Design review of an antibody Fv against RelE

A tryptophan is the most distinctive residue of this site on the addiction module toxin RelE from Alphaproteobacteria. It lies on a strand near the N-terminus, beside helices that mix aliphatic side chains with acidic ones.

Target sequence: MRVIWAPAALRDIDLIYTYVMAFNPDAAVHLAERLLVTGESLGELPERGRPISGDRRELLIVWPYIIRYRIDGDEVRIMRVRHGRRMPLP

Starting Fv: VH: EVQLVQSGAEVKKPGSSVKVSCKASGYTFTSYHMHWVRQAPGQGLEWIGEIYPGNGKTNYNQKFKDRATLTVDKSTSTAYMELSSLRSEDTAVYYCARPLGEFDLFLGIGIWGQGTLVTVSS VL: DIQMTQSPSSVSASVGDRVTITCKASQGVSLYFAWYQQKPGKSPKLLIYASHNRASGVPSRFSDSGSGTDFTLTISSLQPEDFATYFCQQHKNGKFTFGGGTKVEIK

Computed backbone of the complex, before any changes:
């Protein structure tokens, strides 16, 4: 499946990257790369994440961050990347 | 309206220097990276470097590191690119350009100046 | 340095044609990638960044595909205003490089 990153998800990663960069530049780069690789893996394994509501799913492999996405036809649409401890659950 | 307005065309002799200006308006100058890109006649695009006006931090293409100097004047919202030891192959249109947003890790370069032709006559 | 190899160098096409331009990076660039259009005498214009994110005002006939090292720009139905030179660009590791360009010309 084709993986599409919504602008909001890309901005979420940038904010995480910018925050971590202030403390540990190498960790910031590594974390951004892990989030990208993990999100791209959903093209091959679209059902890795747990269902949450409707057609939406969440993937928690990059602790403490959650990748929220949808499966839409032949596409995986990554909608948000959030810190798991701060996100209200449905 | 976001605008980047560059200084006029210049004709230079080999071995001299040129300093191109880029005046920004319509946005918070100190919050966005400023890029410099050149294009020789009939050629592709070549990145020179970038500067973050908020702290003056620069990042150069290795090819230009010894000859290019990027600076800003925050009081006038103006970026500068100086290229020294000019050669005929430095003849190009020089662009200043800004990313689409402040958080530009994945963003393209969305706002471009009109370009400044620098001609180095040998 | 990450090299961007763009092909073809030029393409002759008619209005209504589907045009495909490819770009290959010498190593994986992930989402640190963009496409630009440039008309003669004009500044470059950003088309698409970070996979399928069209810049404001870019028509939906422009799309991209690919990941890692291999990227494709597609114009689904070529319009008269689309005759231009197109560039790919990567900025992985904070260093920007552009492809050599593809000139799309009227047949």
């Amino acid at each position: 499946m084709r993986v599409i990153w919504a602008p909001a998800a890309l901005r979420d990663i940038d904010l995480i990257y910018t925050y971590v960069m202030a403390f540990n530049p190498d960790a910031a780069v590594h974390l951004a790369e892990r989030l990208l690789v993990t999100g791209e893996s959903l093209g091959e394994l679209p059902e890795r994440g747990r269902p949450i509501s409707g057609d939406r799913r969440e993937l928690l492999i990059v602790w403490p961050y959650i990748i929220r996405y949808r499966i839409d036809g032949d596409e995986v649409r990554i909608m948000r990347v959030r810190h798991g401890r701060r996100m209200p659950l449905p | 309206e976001v605008q980047l307005v560059q200084s006029g065309a210049e004709v230079k002799k080999p071995g001299s220097s040129v300093k191109v200006s880029c005046k920004a308006s319509g946005y918070t100058f100190t919050s966005y990276h400023m890029h410099w890109v050149r294009q020789a006649p009939g050629q592709g695009l070549e990145w020179i470097g970038e500067i973050y006006p908020g702290n003056g931090k620069t990042n150069y293409n290795q090819k230009f590191k010894d000859r290019a100097t990027l600076t800003v004047d925050k009081s006038t919202s103006t970026a500068y690119m100086e290229l020294s030891s000019l050669r005929s192959e430095d003849t190009a249109v020089y662009y200043c350009a800004r990313p689409l947003g402040e958080f530009d890790l994945f963003l393209g370069i969305g706002i471009w100046g009109q370009g400044t032709l620098v001609t180095v006559s040998s | 340095d990450i090299q961007m190899t763009q092909s073809p160098s030029s393409v002759s096409a008619s209005v209504g044609d589907r045009v495909t331009i490819t770009c290959k990076a010498s190593q994986g660039v992930s989402l640190y990638f963009a496409w630009y259009q440039q008309k003669p005498g004009k500044s470059p214009k950003l088309l698409i960044y970070a996979s399928h994110n069209r810049a404001s005002g870019v028509p939906s006939r422009f799309s991209d595909s690919g990941s890692g090292t291999d990227f494709t720009l597609t114009i689904s139905s070529l319009q008269p205003e689309d005759f231009a030179t197109y560039f790919c660009q990567q900025h992985k590791n904070g260093k920007f490089t552009f492809g050599g360009g593809t000139k799309v010309e009227i047949k």

All structures and binding effects described here are computed, not measured. The prefixes H: and L: mark the binder's heavy and light chains, target residues have no prefix, and numbering is sequential along each chain.

In the starting design, CDR-H3 lies against the helices. H:F103 rests on R11, D14 and L15, while H:D104 and H:L105 make backbone hydrogen bonds to D14 and H:F106 covers a hydrophobic patch of L10, I13 and L36. CDR-L1 meets W5 and L36, and CDR-L2 follows the strand.

With H:F103R and H:F106V in place, predicted binding is weaker than for the starting design, so neither edit is kept. The arginine lies against Y17 and T18 and makes a backbone hydrogen bond to D14, while H:D104 and H:L105 lose theirs. The small valine reaches L10 and L36 but misses I13. Poorer hydrophobic coverage is a plausible cause, though either edit could be responsible.

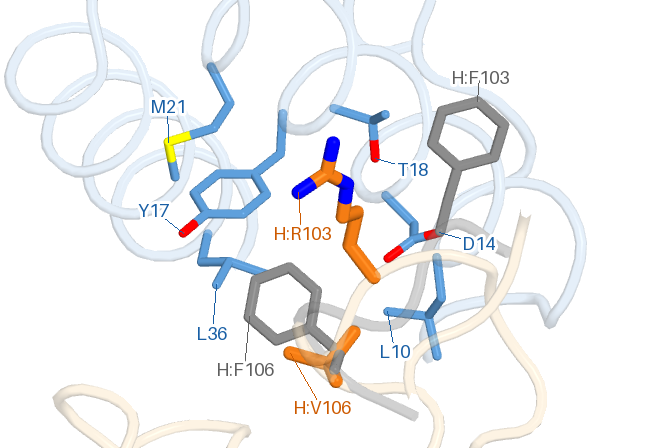
H:F103R and H:F106V near L10, D14, Y17, T18 and L36, with the old binder overlaid on the new pose, old side chains gray, new ones orange and target residues blue. These views use one predicted model apiece and draw its polar contacts as dashes; a bond that most other predictions lack is treated as absent in the text.

The next candidate pairs L:L31I in CDR-L1 with L:S51F in CDR-L2. The predicted verdict is an impaired binder, and the starting design stays. Beforehand, L:L31 touches W5 and L36, and L:S51 has no stable contact. The candidate cannot be placed reliably on the target, so its contacts offer no explanation.

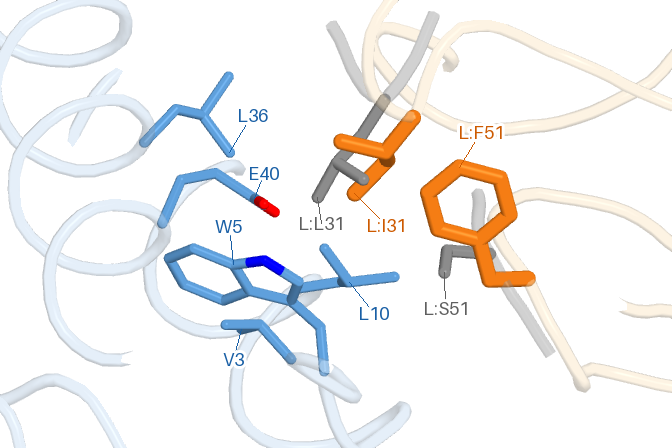
L:L31I and L:S51F with V3, W5, L10, L36 and E40.

In the variant with H:E102Q and H:L105K, the modelled bond with the target is stronger than in the starting design, making it the best design so far. The glutamate has no lasting contact, whereas the glutamine lies against Y17 and T18 with a backbone hydrogen bond to D14. The lysine trades the leucine's contacts with D14 and Y17 for a salt bridge to E33. The pose shifts, bringing H:Y52 onto M21 and H:F103 onto Y17, with a backbone hydrogen bond from H:F103 to D14. Removing a negative charge and adding a positive one probably suits these acidic helices, but the credit belongs to the pair.

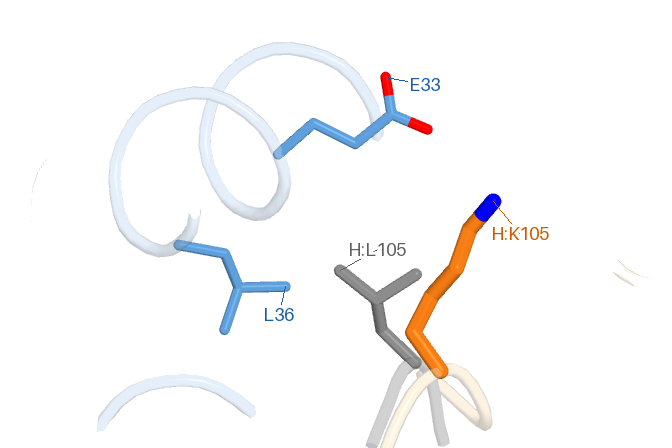
H:L105K beside E33 and L36, with the old binder overlaid on the new pose.

With H:F103V and H:K105S in place, computed binding is weaker than for the best design so far, and both edits are dropped. Valine retains the backbone bond to D14 and the contact with Y17, but lacks the ring's reach to A32 and L36. The short, neutral serine gives up the E33 salt bridge. Either loss may matter, and a new salt bridge from H:K57 to D26 evidently does not compensate.

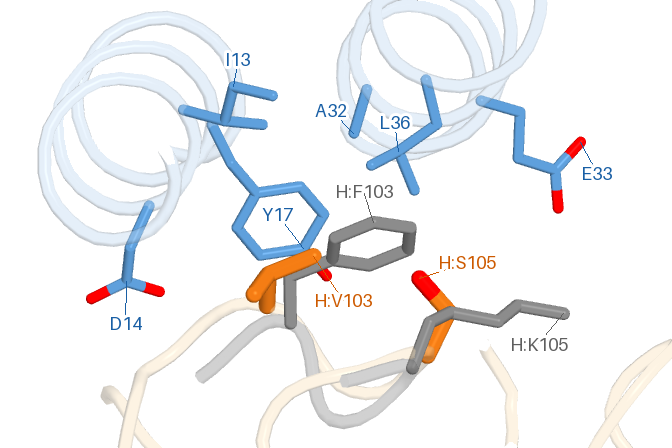
H:F103V and H:K105S among D14, Y17, A32, E33 and L36.

Next comes the framework edit L:Y49W with its CDR-L2 neighbour L:A50G. The predicted verdict is a severely impaired binder relative to the best design so far. The tryptophan adds W5 to the tyrosine's contact with L10, while the glycine grazes E40 where the alanine grazes L10. The pose moves, and H:F106 comes away from L10 and I13. Reshaping this part of the light chain may pull CDR-H3 partly off the hydrophobic patch. Neither edit is kept.

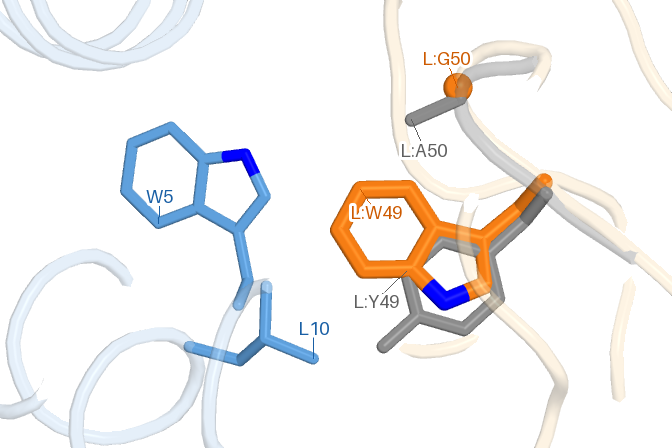
L:Y49W and L:A50G near W5 and L10, with the old binder overlaid on the new pose.

In the H:F106L variant, the bond with the target is predicted to be stronger than in the best design so far, and the edit carries forward. Leucine meets L10, I13 and L36 just as phenylalanine does, although H:F103 loses touch with L36. The contacts alone do not explain the gain. A branched aliphatic chain may simply fit this patch better than a flat ring.

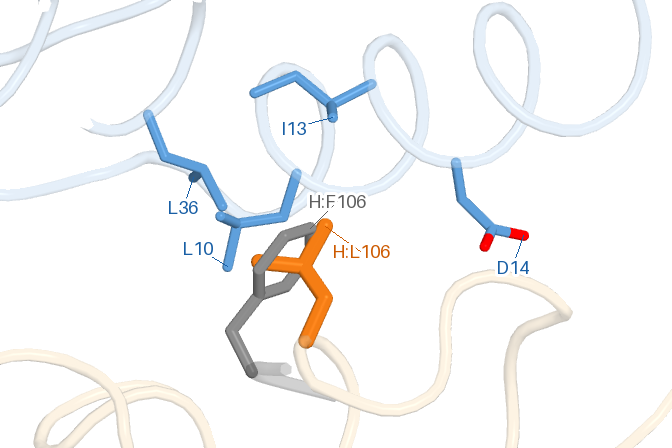
H:F106L with L10, I13, D14 and L36.

With H:Q102F in place, expected binding is about the same as for the best design so far, which keeps its glutamine. The ring preserves the backbone bond to D14 and the contacts with Y17 and T18. It loses the glutamine's hydrogen bond to T18 but leans on D14, perhaps an even trade.

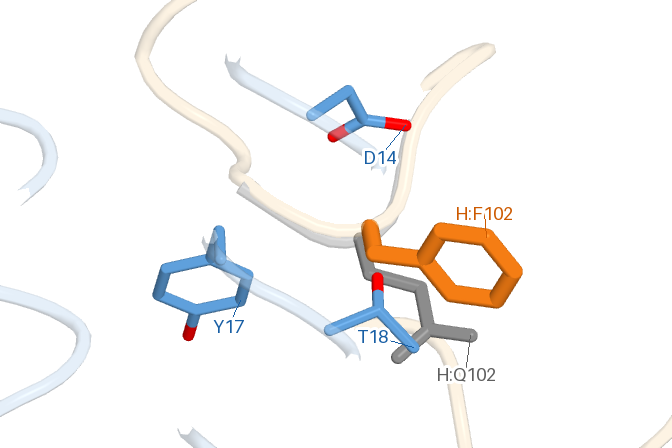
H:Q102F beside D14, Y17 and T18.

Another candidate combines H:Y52F in CDR-H2 with L:S30I in CDR-L1. The computed verdict is a binder equivalent to the best design so far, and neither edit is adopted. Either ring at H:52 rests on M21, suggesting that the hydroxyl adds little. Isoleucine makes fuller contact with E40 than serine does, but offers its carboxylate no polar partner.

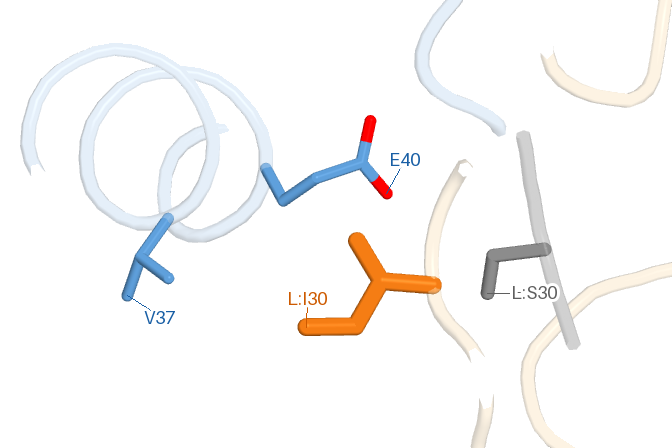
L:S30I near V37 and E40.

In the variant with H:L107F and L:Y49S, the modelled bond is about as strong as in the best design so far, which stays unchanged. Phenylalanine keeps the leucine's contacts with L10 and D14, while serine loses the tyrosine's contact with L10. Along the strand, L:S51 replaces L:H52 in hydrogen bonding to the W5 backbone, so gains and losses may cancel.

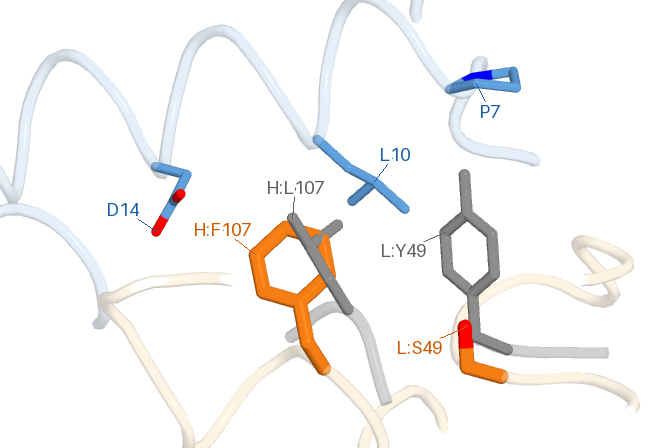
H:L107F and L:Y49S with P7, L10 and D14.

With H:G101K and H:L107R in place, predicted binding is far weaker than for the best design so far, and both edits are discarded. Lysine presses against D14, which the glycine only brushes. Arginine loses the leucine's hold on L10 and scarcely reaches D14. Neither forms a salt bridge, and L:H52 and L:N53 lose their hydrogen bonds to the W5 backbone. Positive charge near an acidic residue is apparently not enough without suitable geometry.

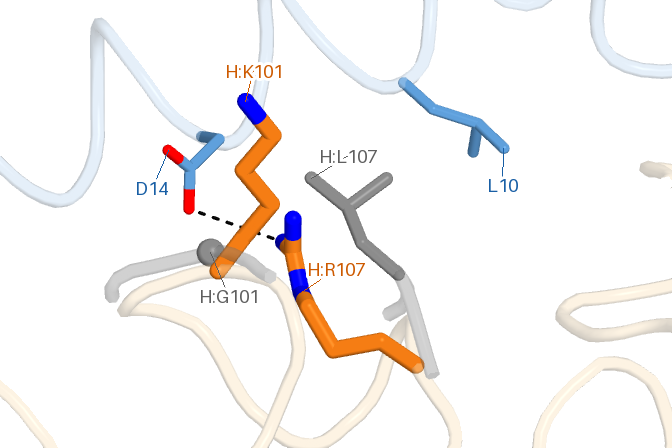
H:G101K and H:L107R near L10 and D14.

For the H:Q102D candidate, the predicted verdict is an impaired binder, so the best design so far stands. Aspartate keeps the backbone bond to D14 but leaves Y17 and T18. Further along the loop, H:K105 loses its salt bridge and H:L106 slips off L10 and I13. Repulsion between the new carboxylate and D14 could be unsettling the whole loop.

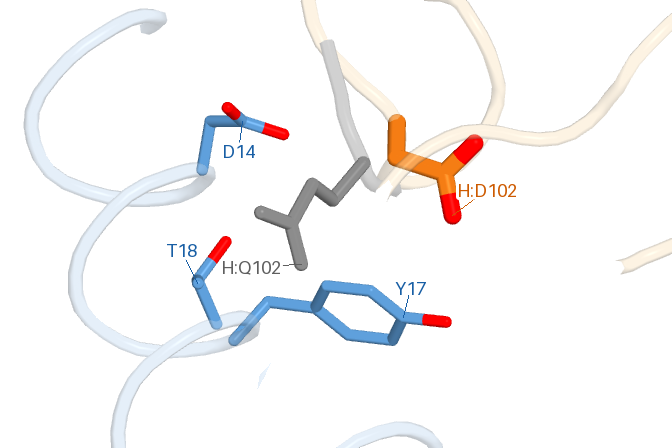
H:Q102D with D14, Y17 and T18.

In the variant with H:Y52S and H:Q102R, the computed bond is about as strong as in the best design so far, and neither edit is retained. Serine gives up the tyrosine's contact with M21. Arginine reproduces the glutamine's contacts apart from the hydrogen bond to T18. The M21 contact may be dispensable, or the arginine may offset its loss.

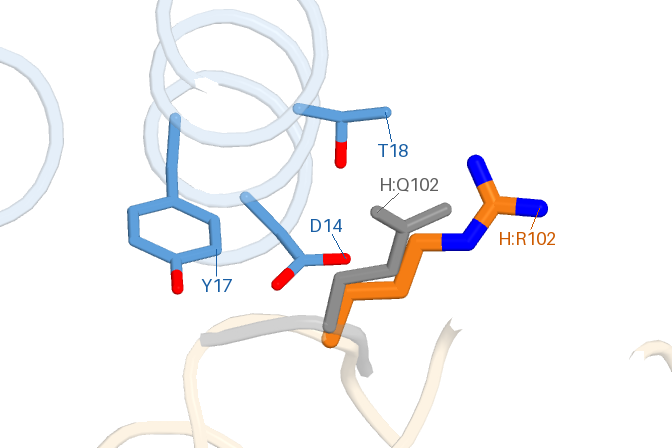
H:Q102R near D14, Y17 and T18.

With H:G101Y in place, modelled binding is weaker than for the best design so far, so the glycine stays. Tyrosine turns a glancing contact with D14 into fuller contact with R11 and D14, but H:L106 loses I13, H:L107 loses D14 and L:N53 loses P7. As may also happen with lysine here, a large side chain seems to displace the binder elsewhere.

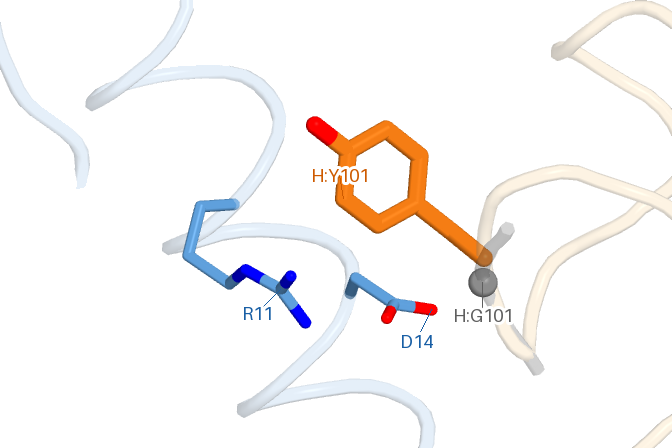
H:G101Y beside R11 and D14.

The next candidate carries H:L106I and L:L31I. The predicted verdict is an improved binder, which becomes the best design so far. H:I106 keeps the leucine's contacts with L10, I13 and L36. L:I31 holds W5 but lets go of L36 and E40, while H:F103 regains L36. Isoleucine branches closer to the backbone than leucine and may fit more snugly, though this pair alone cannot show at which position.

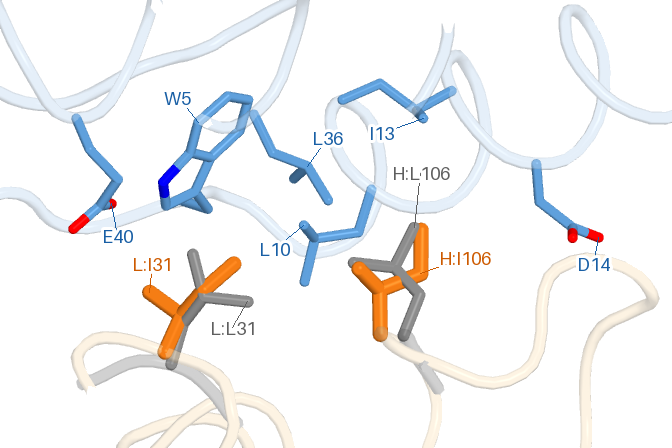
H:L106I and L:L31I among W5, L10, I13, L36 and E40.

In the variant with L:S30R and L:I31L, the expected bond is about as strong as in the best design so far, which is retained. Arginine replaces the serine's hydrogen bond to E40 with simple contact and forms no salt bridge. The restored leucine again reaches L36 and E40 as well as W5. Unless the edits offset each other, either aliphatic residue serves at L:31.

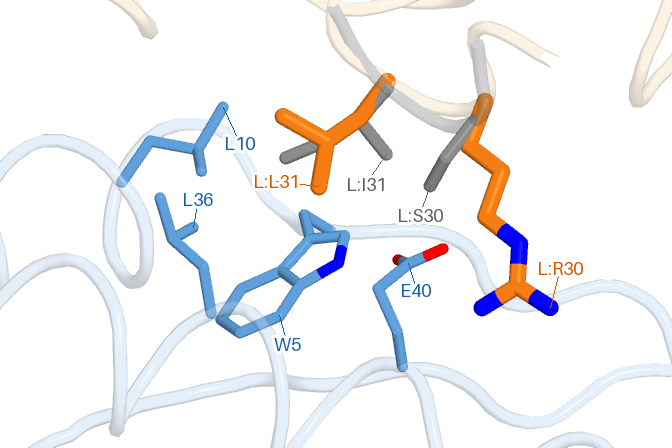
L:S30R and L:I31L with W5, L10, L36 and E40.

With H:I106L in place, predicted binding is weaker than for the best design so far, so the isoleucine stays. Both isomers touch L10, I13 and L36, although the framework residue L:G66 loses its backbone hydrogen bond to R2. This reversal isolates H:106 and supports a contribution from isoleucine to the earlier gain, probably through its shape.

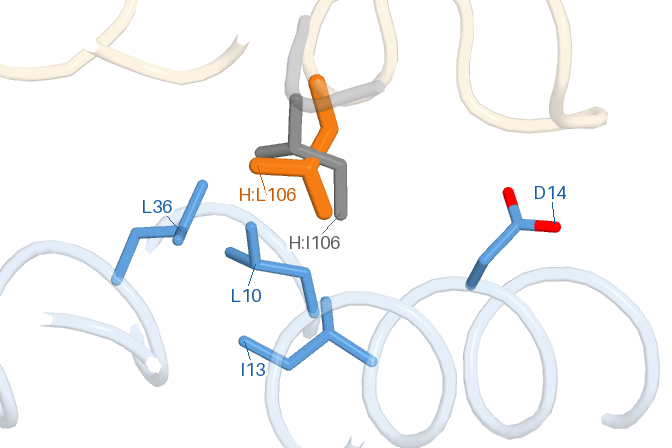
H:I106L beside L10, I13, D14 and L36.

For the H:Q102L candidate, the computed verdict is an impaired binder relative to the best design so far, and the edit is dropped. Leucine keeps the backbone bond to D14 and lies against Y17 and T18, but the hydrogen bonds to T18 and from L:G66 to R2 disappear. Phenylalanine and arginine also lack the T18 bond without an evident penalty, so that loss alone does not explain the result.

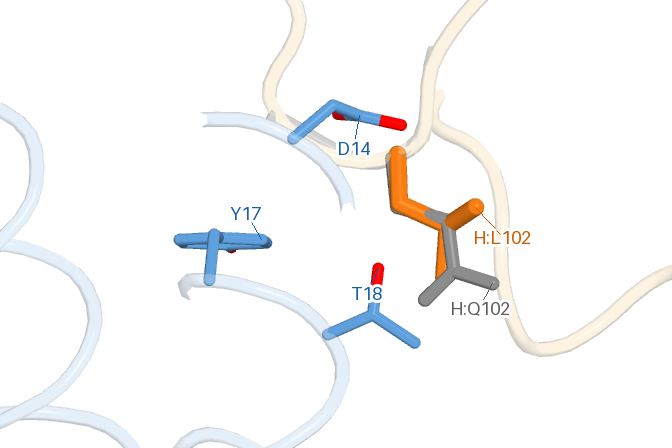
H:Q102L with D14, Y17 and T18.

In the variant with H:Q102P and H:I106L, the modelled bond is weaker than in the best design so far, and neither edit is kept. Proline, which has no backbone NH, touches D14 and Y17 but loses the glutamine's hydrogen bonds to D14 and T18. Leucine covers the same patch as isoleucine. Since H:I106L is unfavorable by itself, the proline's share is uncertain.

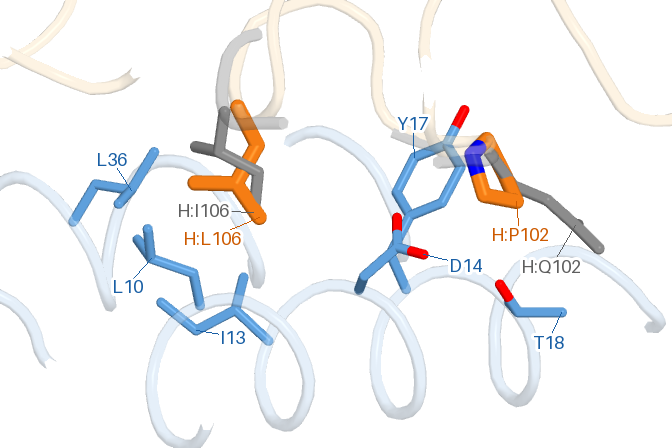
H:Q102P and H:I106L among L10, I13, D14, Y17, T18 and L36.

The best design overall carries H:E102Q, H:L105K, H:F106I and L:L31I. It is predicted to bind far better than the starting design, and its interface is modelled with confidence.

Final Fv: VH: EVQLVQSGAEVKKPGSSVKVSCKASGYTFTSYHMHWVRQAPGQGLEWIGEIYPGNGKTNYNQKFKDRATLTVDKSTSTAYMELSSLRSEDTAVYYCARPLGQFDKILGIGIWGQGTLVTVSS VL: DIQMTQSPSSVSASVGDRVTITCKASQGVSIYFAWYQQKPGKSPKLLIYASHNRASGVPSRFSDSGSGTDFTLTISSLQPEDFATYFCQQHKNGKFTFGGGTKVEIK

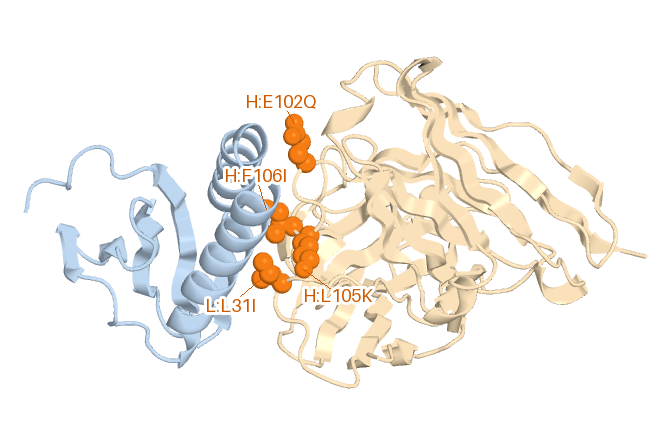
The final complex, with the target pale blue, the binder pale orange and side chains that differ from the start as orange spheres.

The predictions favor a binder whose CDR-H3 covers the hydrophobic patch while its backbone hydrogen bonds to D14. The clearest preference is at H:106, facing L10, I13 and L36, where isoleucine outranks leucine and leucine outranks phenylalanine. The favored loop also has phenylalanine at H:103 against Y17, A32 and L36, and lysine at H:105 paired with E33, though the evidence for both comes from paired edits. At H:102, glutamine suits Y17 and T18, phenylalanine and arginine appear tolerated, and aspartate and leucine fare worse.

On the light chain, the predictions favor an aliphatic L:31 against W5 and CDR-L2 hydrogen bonds to the W5 backbone, while L:30, like H:52 on the heavy chain, looks permissive. They argue against bulk at H:101 and, less directly, against arginine in place of a hydrophobic H:107 or tryptophan at L:49 combined with glycine at L:50. A new local contact seldom appears worth loosening the hold on the hydrophobic patch or the strand.